# Fitting a nanobody to a Methylobacterium DUF6894 protein

A lysine in a target loop offers a binder two things: a charged tip and a hydrocarbon stem to lean against. It lies beside a partly hydrophobic helix in our target, a DUF6894 domain-containing protein from Methylobacterium.

Target sequence: MRSRRLSIGAVMPRYFFHVFDSDACHDHEGKELPNWQAAQVVAILHMGTILQNNAAEISVGDDWHMDVMNETGILLFRLDFSIVRSAILDQISNKYIYLDSNNKDL

Starting nanobody: QVQLQESGGGLVQAGGSLRLSCVASGRDANVDSVVWFRQAPGKERKFVAAIVGGTTSYAESVKGRFTISRDNAKNTVHLQMNSLKPEDTAVYYCHSFNFDSGDDYWGKGTQVTVSS

Predicted complex (target, then binder):
């Protein structure tokens, strides 16, 4: 008689947090969490850490995402981050580029 | 390996206070990213509070009543619980994670019971 019944009831699901910016950063180890709602909290906390640590390096127009997958490789949800340029920002940027070029000529 | 141990649970009357501790021990143990969850009888584990680096976050149901803090010298995270309500009755678990190393750990939990 096998004793696998005791281990089946105690296993907590494992979730994987893959980050995709300019490169893919695959989470090979994952985290043991009680459910997908807990995985969502951890994903948001991790996203916040990435944003905070890289605030000076993230630029207008950048985007990236985090995929949260279960242990069978099914995508459960995705967190997207993007900074979208507005038309007014393009006008301001073009104005300063033009002014900068004229100053250089002077 | 890293071990997490919760303490400070117990029985308290409504309106009272408790202070929970989560102590990390073992090789390369740290408390840089710690989340408190709680599990009421027959319910799923739910987020309570987190401390990640210098940033704290709270579930709406505990804001203004609970305060999370870290003591790096002792590898300890505290959860100060004030103005306790019967609805706060649960087993409280700490979870530590690190996305650089990929490691994560759970404590065994500490029971908090708030009587009316």
């Amino acid at each position: 008689m096998r004793s696998r019944r005791l281990s089946i009831g105690a296993v907590m699901p494992r979730y994987f947090f893959h980050v995709f910016d300019s490169d893919a950063c695959h989470d090979h180890e994952g985290k043991e969490l009680p459910n997908w709602q807990a995985a969502q909290v951890v994903a948001i906390l991790h996203m916040g850490t990435i944003l905070q640590n890289n605030a000076a390096e993230i630029s207008v127009g950048d985007d990236w995402h985090m995929d949260v997958m279960n242990e069978t490789g099914i995508l459960l949800f995705r967190l997207d981050f993007s900074i979208v340029r507005s038309a007014i920002l393009d006008q301001i940027s073009n104005k300063y580029i033009y002014l900068d070029s004229n100053n250089k000529d002077l | 390996q890293v071990q997490l141990q919760e303490s400070g649970g117990g029985l308290v009357q409504a309106g009272g206070s408790l202070r929970l501790s989560c102590v990390a021990s073992g090789r390369d143990a740290n408390v840089d990213s710690v989340v408190w969850f709680r599990q009421a009888p027959g319910k799923e584990r739910k987020f309570v509070a987190a401390i990640v680096g210098g940033t704290t976050s709270y579930a709406e149901s505990v804001k203004g009543r609970f305060t999370i803090s870290r003591d790096n010298a002792k590898n300890t995270v505290h959860l100060q619980m004030n103005s306790l309500k019967p609805e706060d009755t649960a087993v409280y678990y700490c979870h530590s994670f690190n996305f650089d190393s990929g490691d994560d750990y759970w404590g065994k939990g500490t029971q908090v019971t708030v009587s009316s």

Every structure and outcome here is computed rather than measured. Numbering is sequential along each chain, not by an antibody scheme. Each mutant is compared with the reference, the best design so far.

## N98D+F99T

If the starting nanobody acquires N98D+F99T, which way does binding move?

Result: Sharply downward, the prediction says. In CDR3, F99 nestles against target F17, K31, V42 and H46, while N98 only grazes K31. The mutant has no reliable placement. Losing the aromatic ring is a plausible cause, though the changes are not separated.

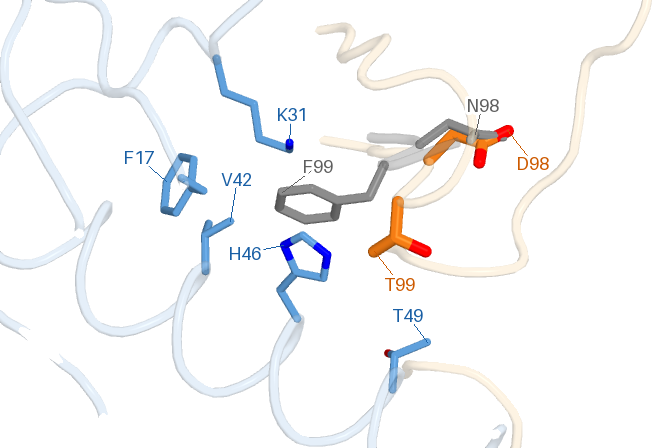
N98D+F99T near target F17, K31, V42 and H46, with old side chains gray, new ones orange and target residues blue. Dashes in these pictures mark polar contacts in a single prediction; the discussion ignores those that don't recur across predictions.

## G102L

Is the G102L mutant a poorer binder than the reference?

Result: Yes, it is predicted to be far poorer. The backbone of CDR3's G102 hydrogen-bonds to target K31, and with leucine no convincing complex forms. The loop may need glycine's flexibility or small size.

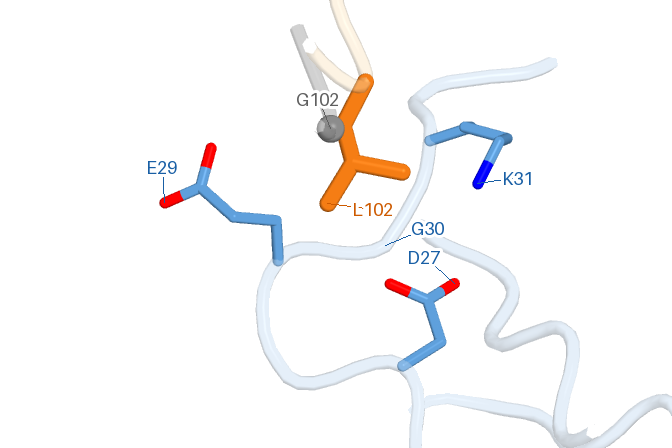
G102L beside target D27, E29, G30 and K31.

## V35L+T55N

Say we introduce V35L+T55N. Gain, loss or no real change?

Result: A predicted gain, making this the reference. In CDR1, the longer leucine rests on target L45, which valine hardly reaches. In CDR2, asparagine keeps threonine's hydrogen bond to target Q52. Fuller hydrophobic packing may outweigh two lost CDR3 contacts, but either change could be responsible.

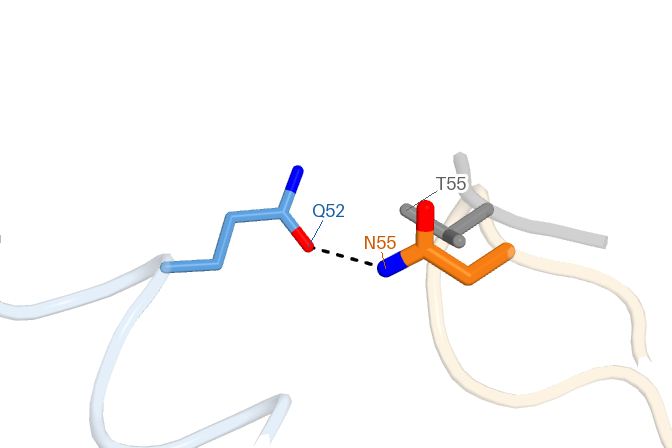
T55N beside target Q52.

## L35W+V52A

Where does binding go if the reference takes on L35W+V52A?

Result: Steeply down in the model. Binder L35 and CDR2's V52 both lean on target L45, and the mutant finds no dependable fit. Tryptophan may crowd the helix, alanine may leave a gap, or both.

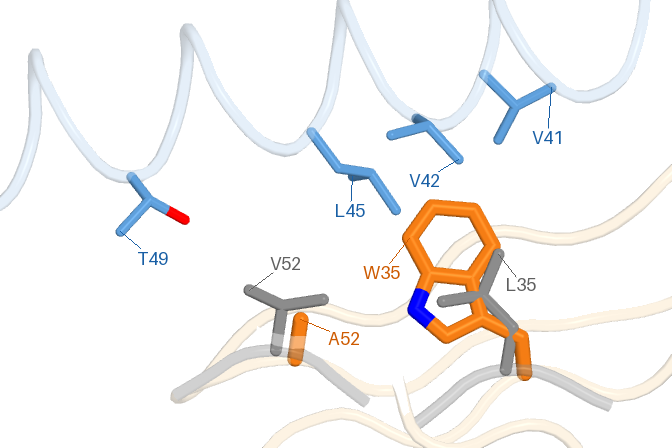
L35W+V52A near target V41, V42, L45 and T49.

## S57W+D104F

Does S57W+D104F make a poorer binder?

Result: Yes, a much poorer one by prediction, with no settled placement. CDR2's S57 only brushes target L45, but CDR3's D104 forms a salt bridge with target R14, lies against K31 and hydrogen-bonds to the E32 backbone. A phenylalanine side chain can supply neither polar interaction.

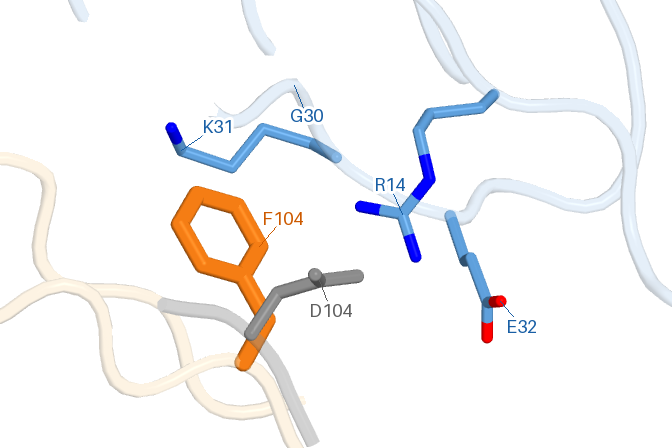
D104F near target R14, K31 and E32.

## D104S

Suppose we make D104S alone. Gain, loss or neither?

Result: A predicted loss. Serine scarcely reaches target K31 and E32, and both the R14 salt bridge and the backbone hydrogen bond disappear. Being polar is apparently not enough here.

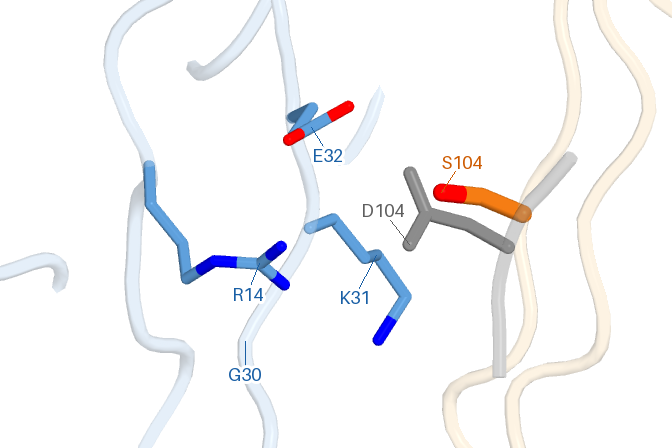
D104S near target R14, K31 and E32.

## S57F+D104N

With S57F+D104N, which direction does binding take?

Result: Far downward, as computed, and the binding geometry becomes uncertain. Asparagine removes the charge facing target R14, while phenylalanine adds bulk beside target L45. Either could contribute.

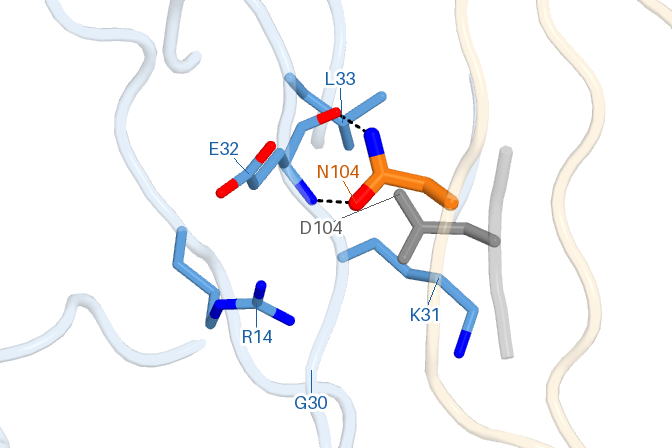
D104N near target R14, K31, E32 and L33.

## D104H

Is D104H a weaker binder than the reference?

Result: Yes, far weaker in the prediction. Histidine retains the contacts with target K31 and the E32 backbone but loses the R14 salt bridge, suggesting that charge matters. Binder F97 also slips off K31.

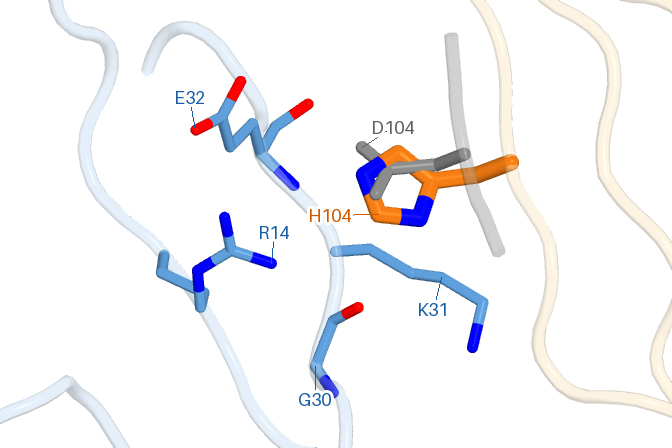
D104H near target R14, K31 and E32.

## L35M+S57F

Say we build in L35M+S57F. Gain, loss or little difference?

Result: A large predicted loss, without a trustworthy pose. Both positions face target L45. S57F has now fared badly with two different partners, which hints at crowding without isolating it.

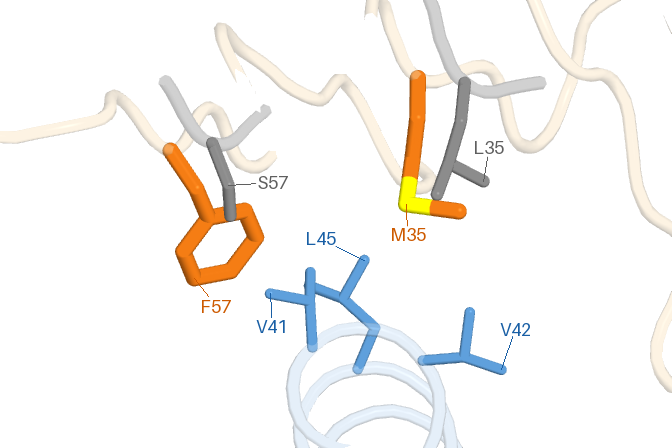
L35M+S57F near target V41, V42 and L45.

## D104N

If the reference acquires only D104N, where does binding move?

Result: Downward, the model suggests. Asparagine is close to aspartate in shape, stays against target K31 and hydrogen-bonds to the G30 and E32 backbones. That apparently cannot replace the R14 salt bridge, although binder F99 also loses touch with K31.

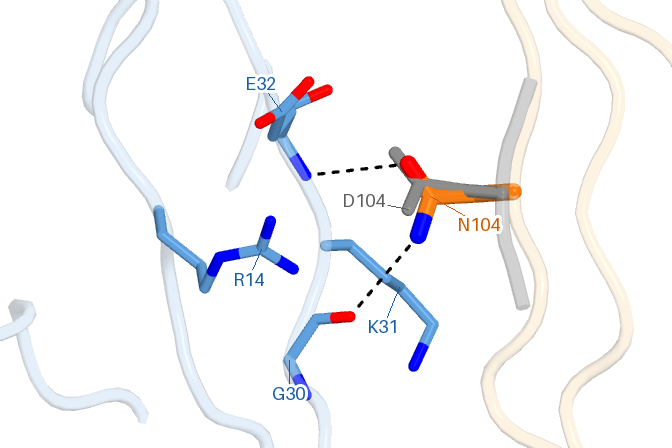
D104N near target R14, G30, K31 and E32.

## V52N+D104E

Is V52N+D104E a poorer binder?

Result: Yes, it is modelled as poorer. Glutamate preserves the bridge to target R14 but sits near the like-charged E32. Binder position 52 trades packing on target L45 for a hydrogen bond to T49. Repulsion or lost hydrophobic contact could explain the decline.

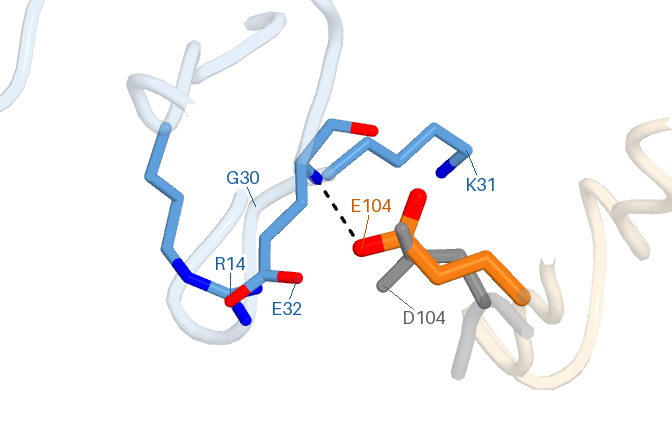
D104E near target R14, K31 and E32.

## S57A

Suppose we introduce S57A. Gain, loss or no real change?

Result: A computed gain, and the reference now carries it. Alanine settles against target L45, which serine only skims, so a small nonpolar group seems to suit this spot. Binder L35 also reaches target V42, and binder V52 and N55 gain hydrogen bonds to target T49.

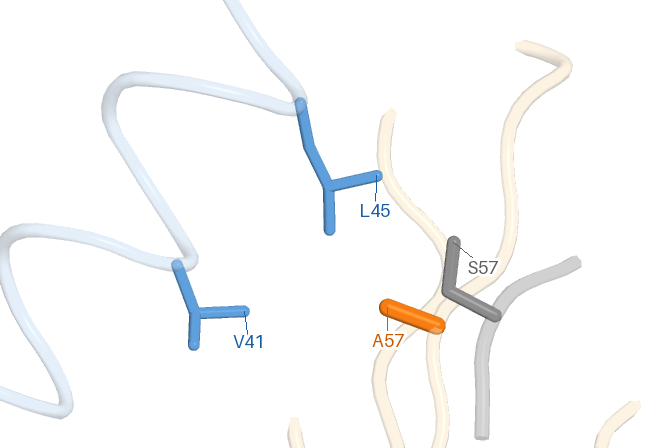
S57A beside target V41 and L45.

## F99Y+D104Y

Which way would F99Y+D104Y push binding?

Result: Strongly downward by prediction, leaving no well-defined complex. One change adds a hydroxyl to the ring lodged among target F17, K31, V42 and H46. The other removes the charged partner of target R14, already costly in single mutants, so F99Y cannot be judged separately.

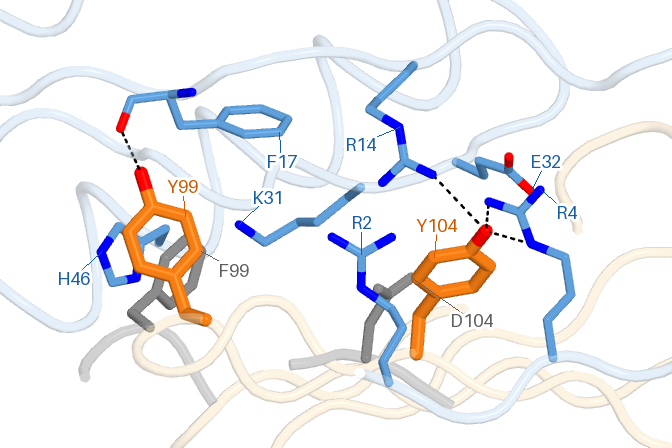
F99Y+D104Y near target R14, F17, K31, E32 and H46.

## G53L+D104K

Does G53L+D104K bind more poorly than the reference?

Result: Yes, far more poorly in the model, which cannot place it reliably. CDR2's G53 has no consistent target contact to lose. Lysine at 104 reverses the charge facing target R14 and probably repels it, though leucine may also interfere.

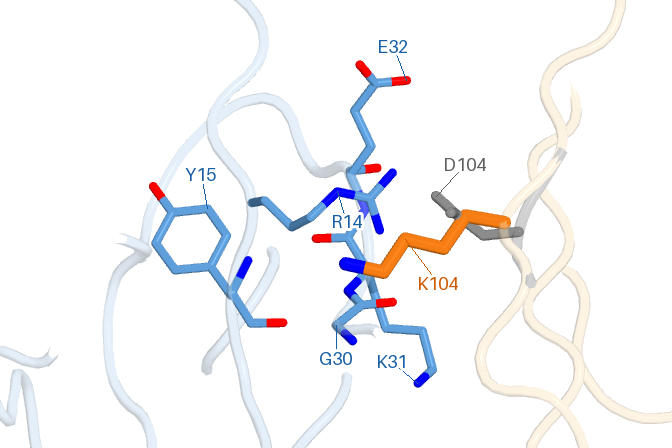
D104K, laid onto the reference pose, near target R14, K31 and E32.

## G53D+S101T

Say we engineer G53D+S101T. Gain, loss or neither?

Result: A predicted loss. Aspartate adds contact with target T49, while threonine in CDR3, like serine, just grazes target E29. These contacts do not explain the decline.

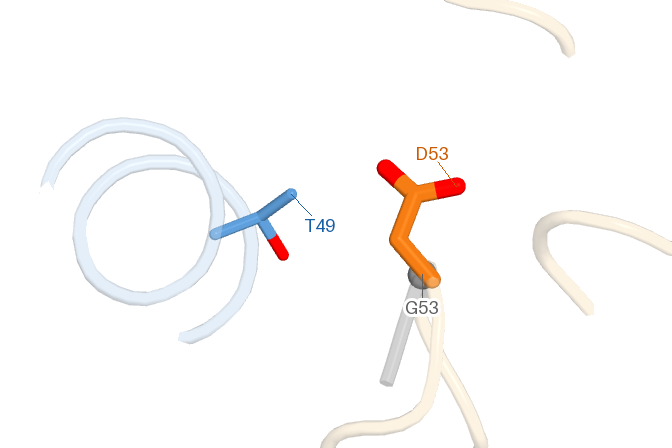
G53D beside target T49.

## F97L+D103E

If the reference acquires F97L+D103E, which way does binding move?

Result: Upward, as predicted, so both CDR3 changes join the reference. Leucine keeps phenylalanine's contacts with target K31 and V42. Binder D103 sits near the like-charged target E29, whereas E103 makes no lasting contact. Relieved repulsion may help, as may a new backbone hydrogen bond from binder N98 to K31, even as binder F99 and W106 lose contacts. Neither change is tested alone.

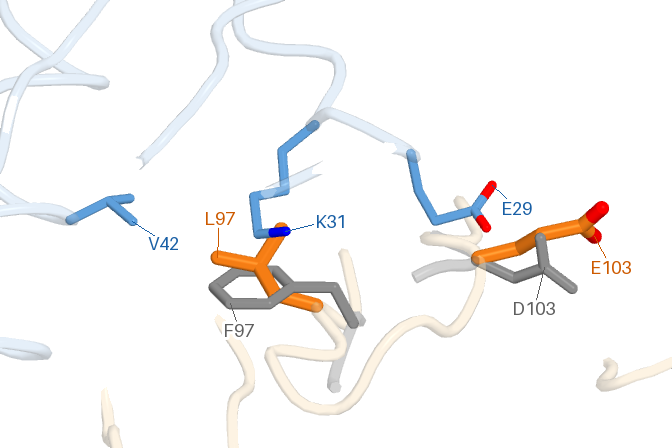
F97L+D103E near target E29, K31 and V42.

## L35N

Is the L35N mutant a poorer binder?

Result: Yes, it is expected to be much poorer, and no credible pose emerges. Binder L35 now rests on target V42, a nonpolar side chain that probably cannot compensate for burying an amide.

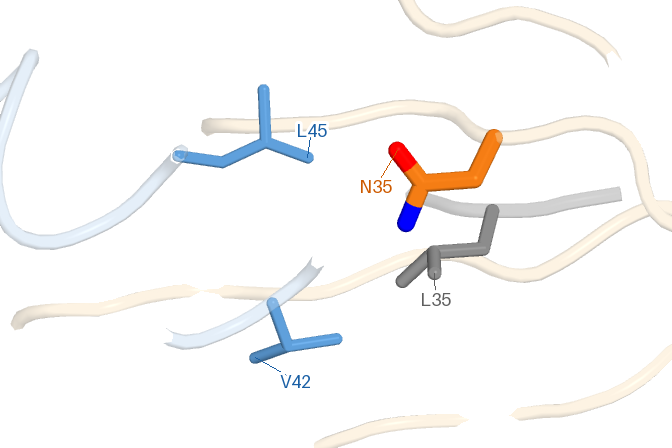
L35N beside target V42 and L45.

## N55V

Suppose we make N55V. Gain, loss or little difference?

Result: A large computed loss. Valine meets target L45 but gives up asparagine's hydrogen bonds to T49 and Q52, and contacts shift elsewhere too. This end of the helix seems to want a polar partner.

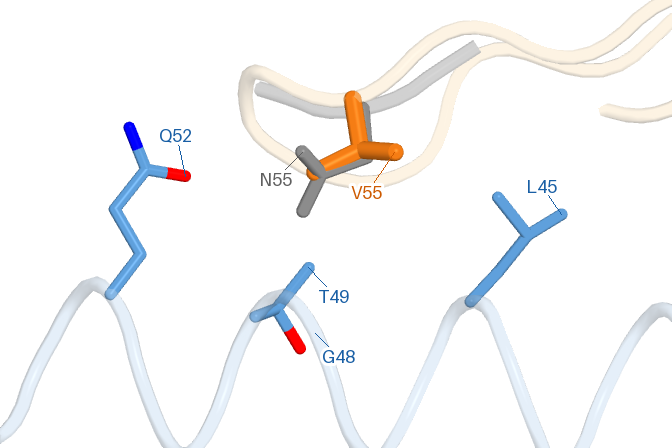
N55V near target L45, T49 and Q52.

## G53R

Where does binding head with G53R?

Result: Sharply down in the prediction. Arginine lies against target T49, which glycine hardly meets, but binder V52 loses its backbone hydrogen bond to that residue, and binder L35 and F37 lose packing. A side chain here may disturb how CDR2 sits.

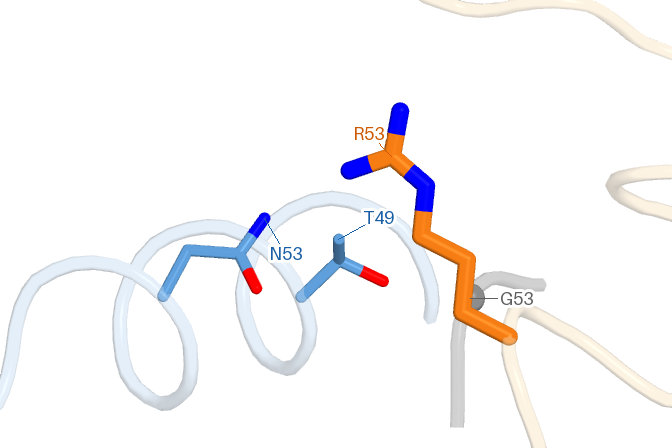
G53R beside target T49 and N53.

## What the predictions favor

The best design carries V35L+T55N+S57A+F97L+D103E. It is predicted to bind far better than the start, with a confidently modelled interface.

Final nanobody: QVQLQESGGGLVQAGGSLRLSCVASGRDANVDSVLWFRQAPGKERKFVAAIVGGNTAYAESVKGRFTISRDNAKNTVHLQMNSLKPEDTAVYYCHSLNFDSGEDYWGKGTQVTVSS

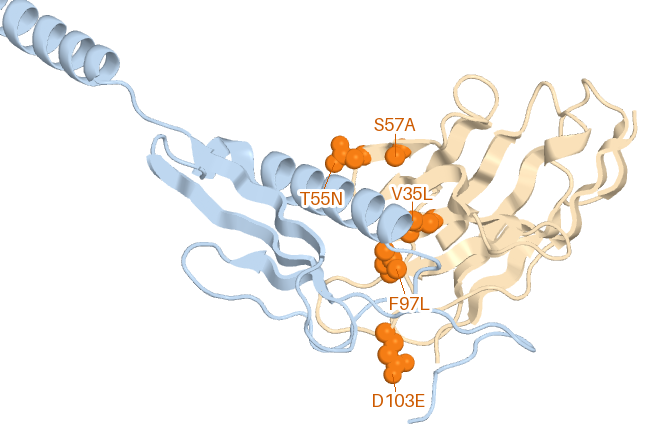
The final complex, with the target pale blue, the binder pale orange and side chains that differ from the start as orange spheres.

Along the target helix, the predictions favor modest hydrophobic side chains on the binder: L35 against V42, and V52 and A57 against L45. Binder N55 supplies hydrogen bonds to target T49 and Q52. Framework residues F37, F47 and W106 add packing, though they are never varied.

At the target loops, they favor aspartate at binder position 104, pairing with R14 and bonding to the E32 backbone. Nonpolar binder residues L97 and F99 cover target V42 and K31.

They argue against removing the negative charge at binder position 104, putting a polar residue at 35 or a nonpolar one at 55, and replacing the glycines at 53 and 102. Large rings at 35 or 57, and an acid held close to target E29, also look unfavorable, although that evidence comes only from paired changes.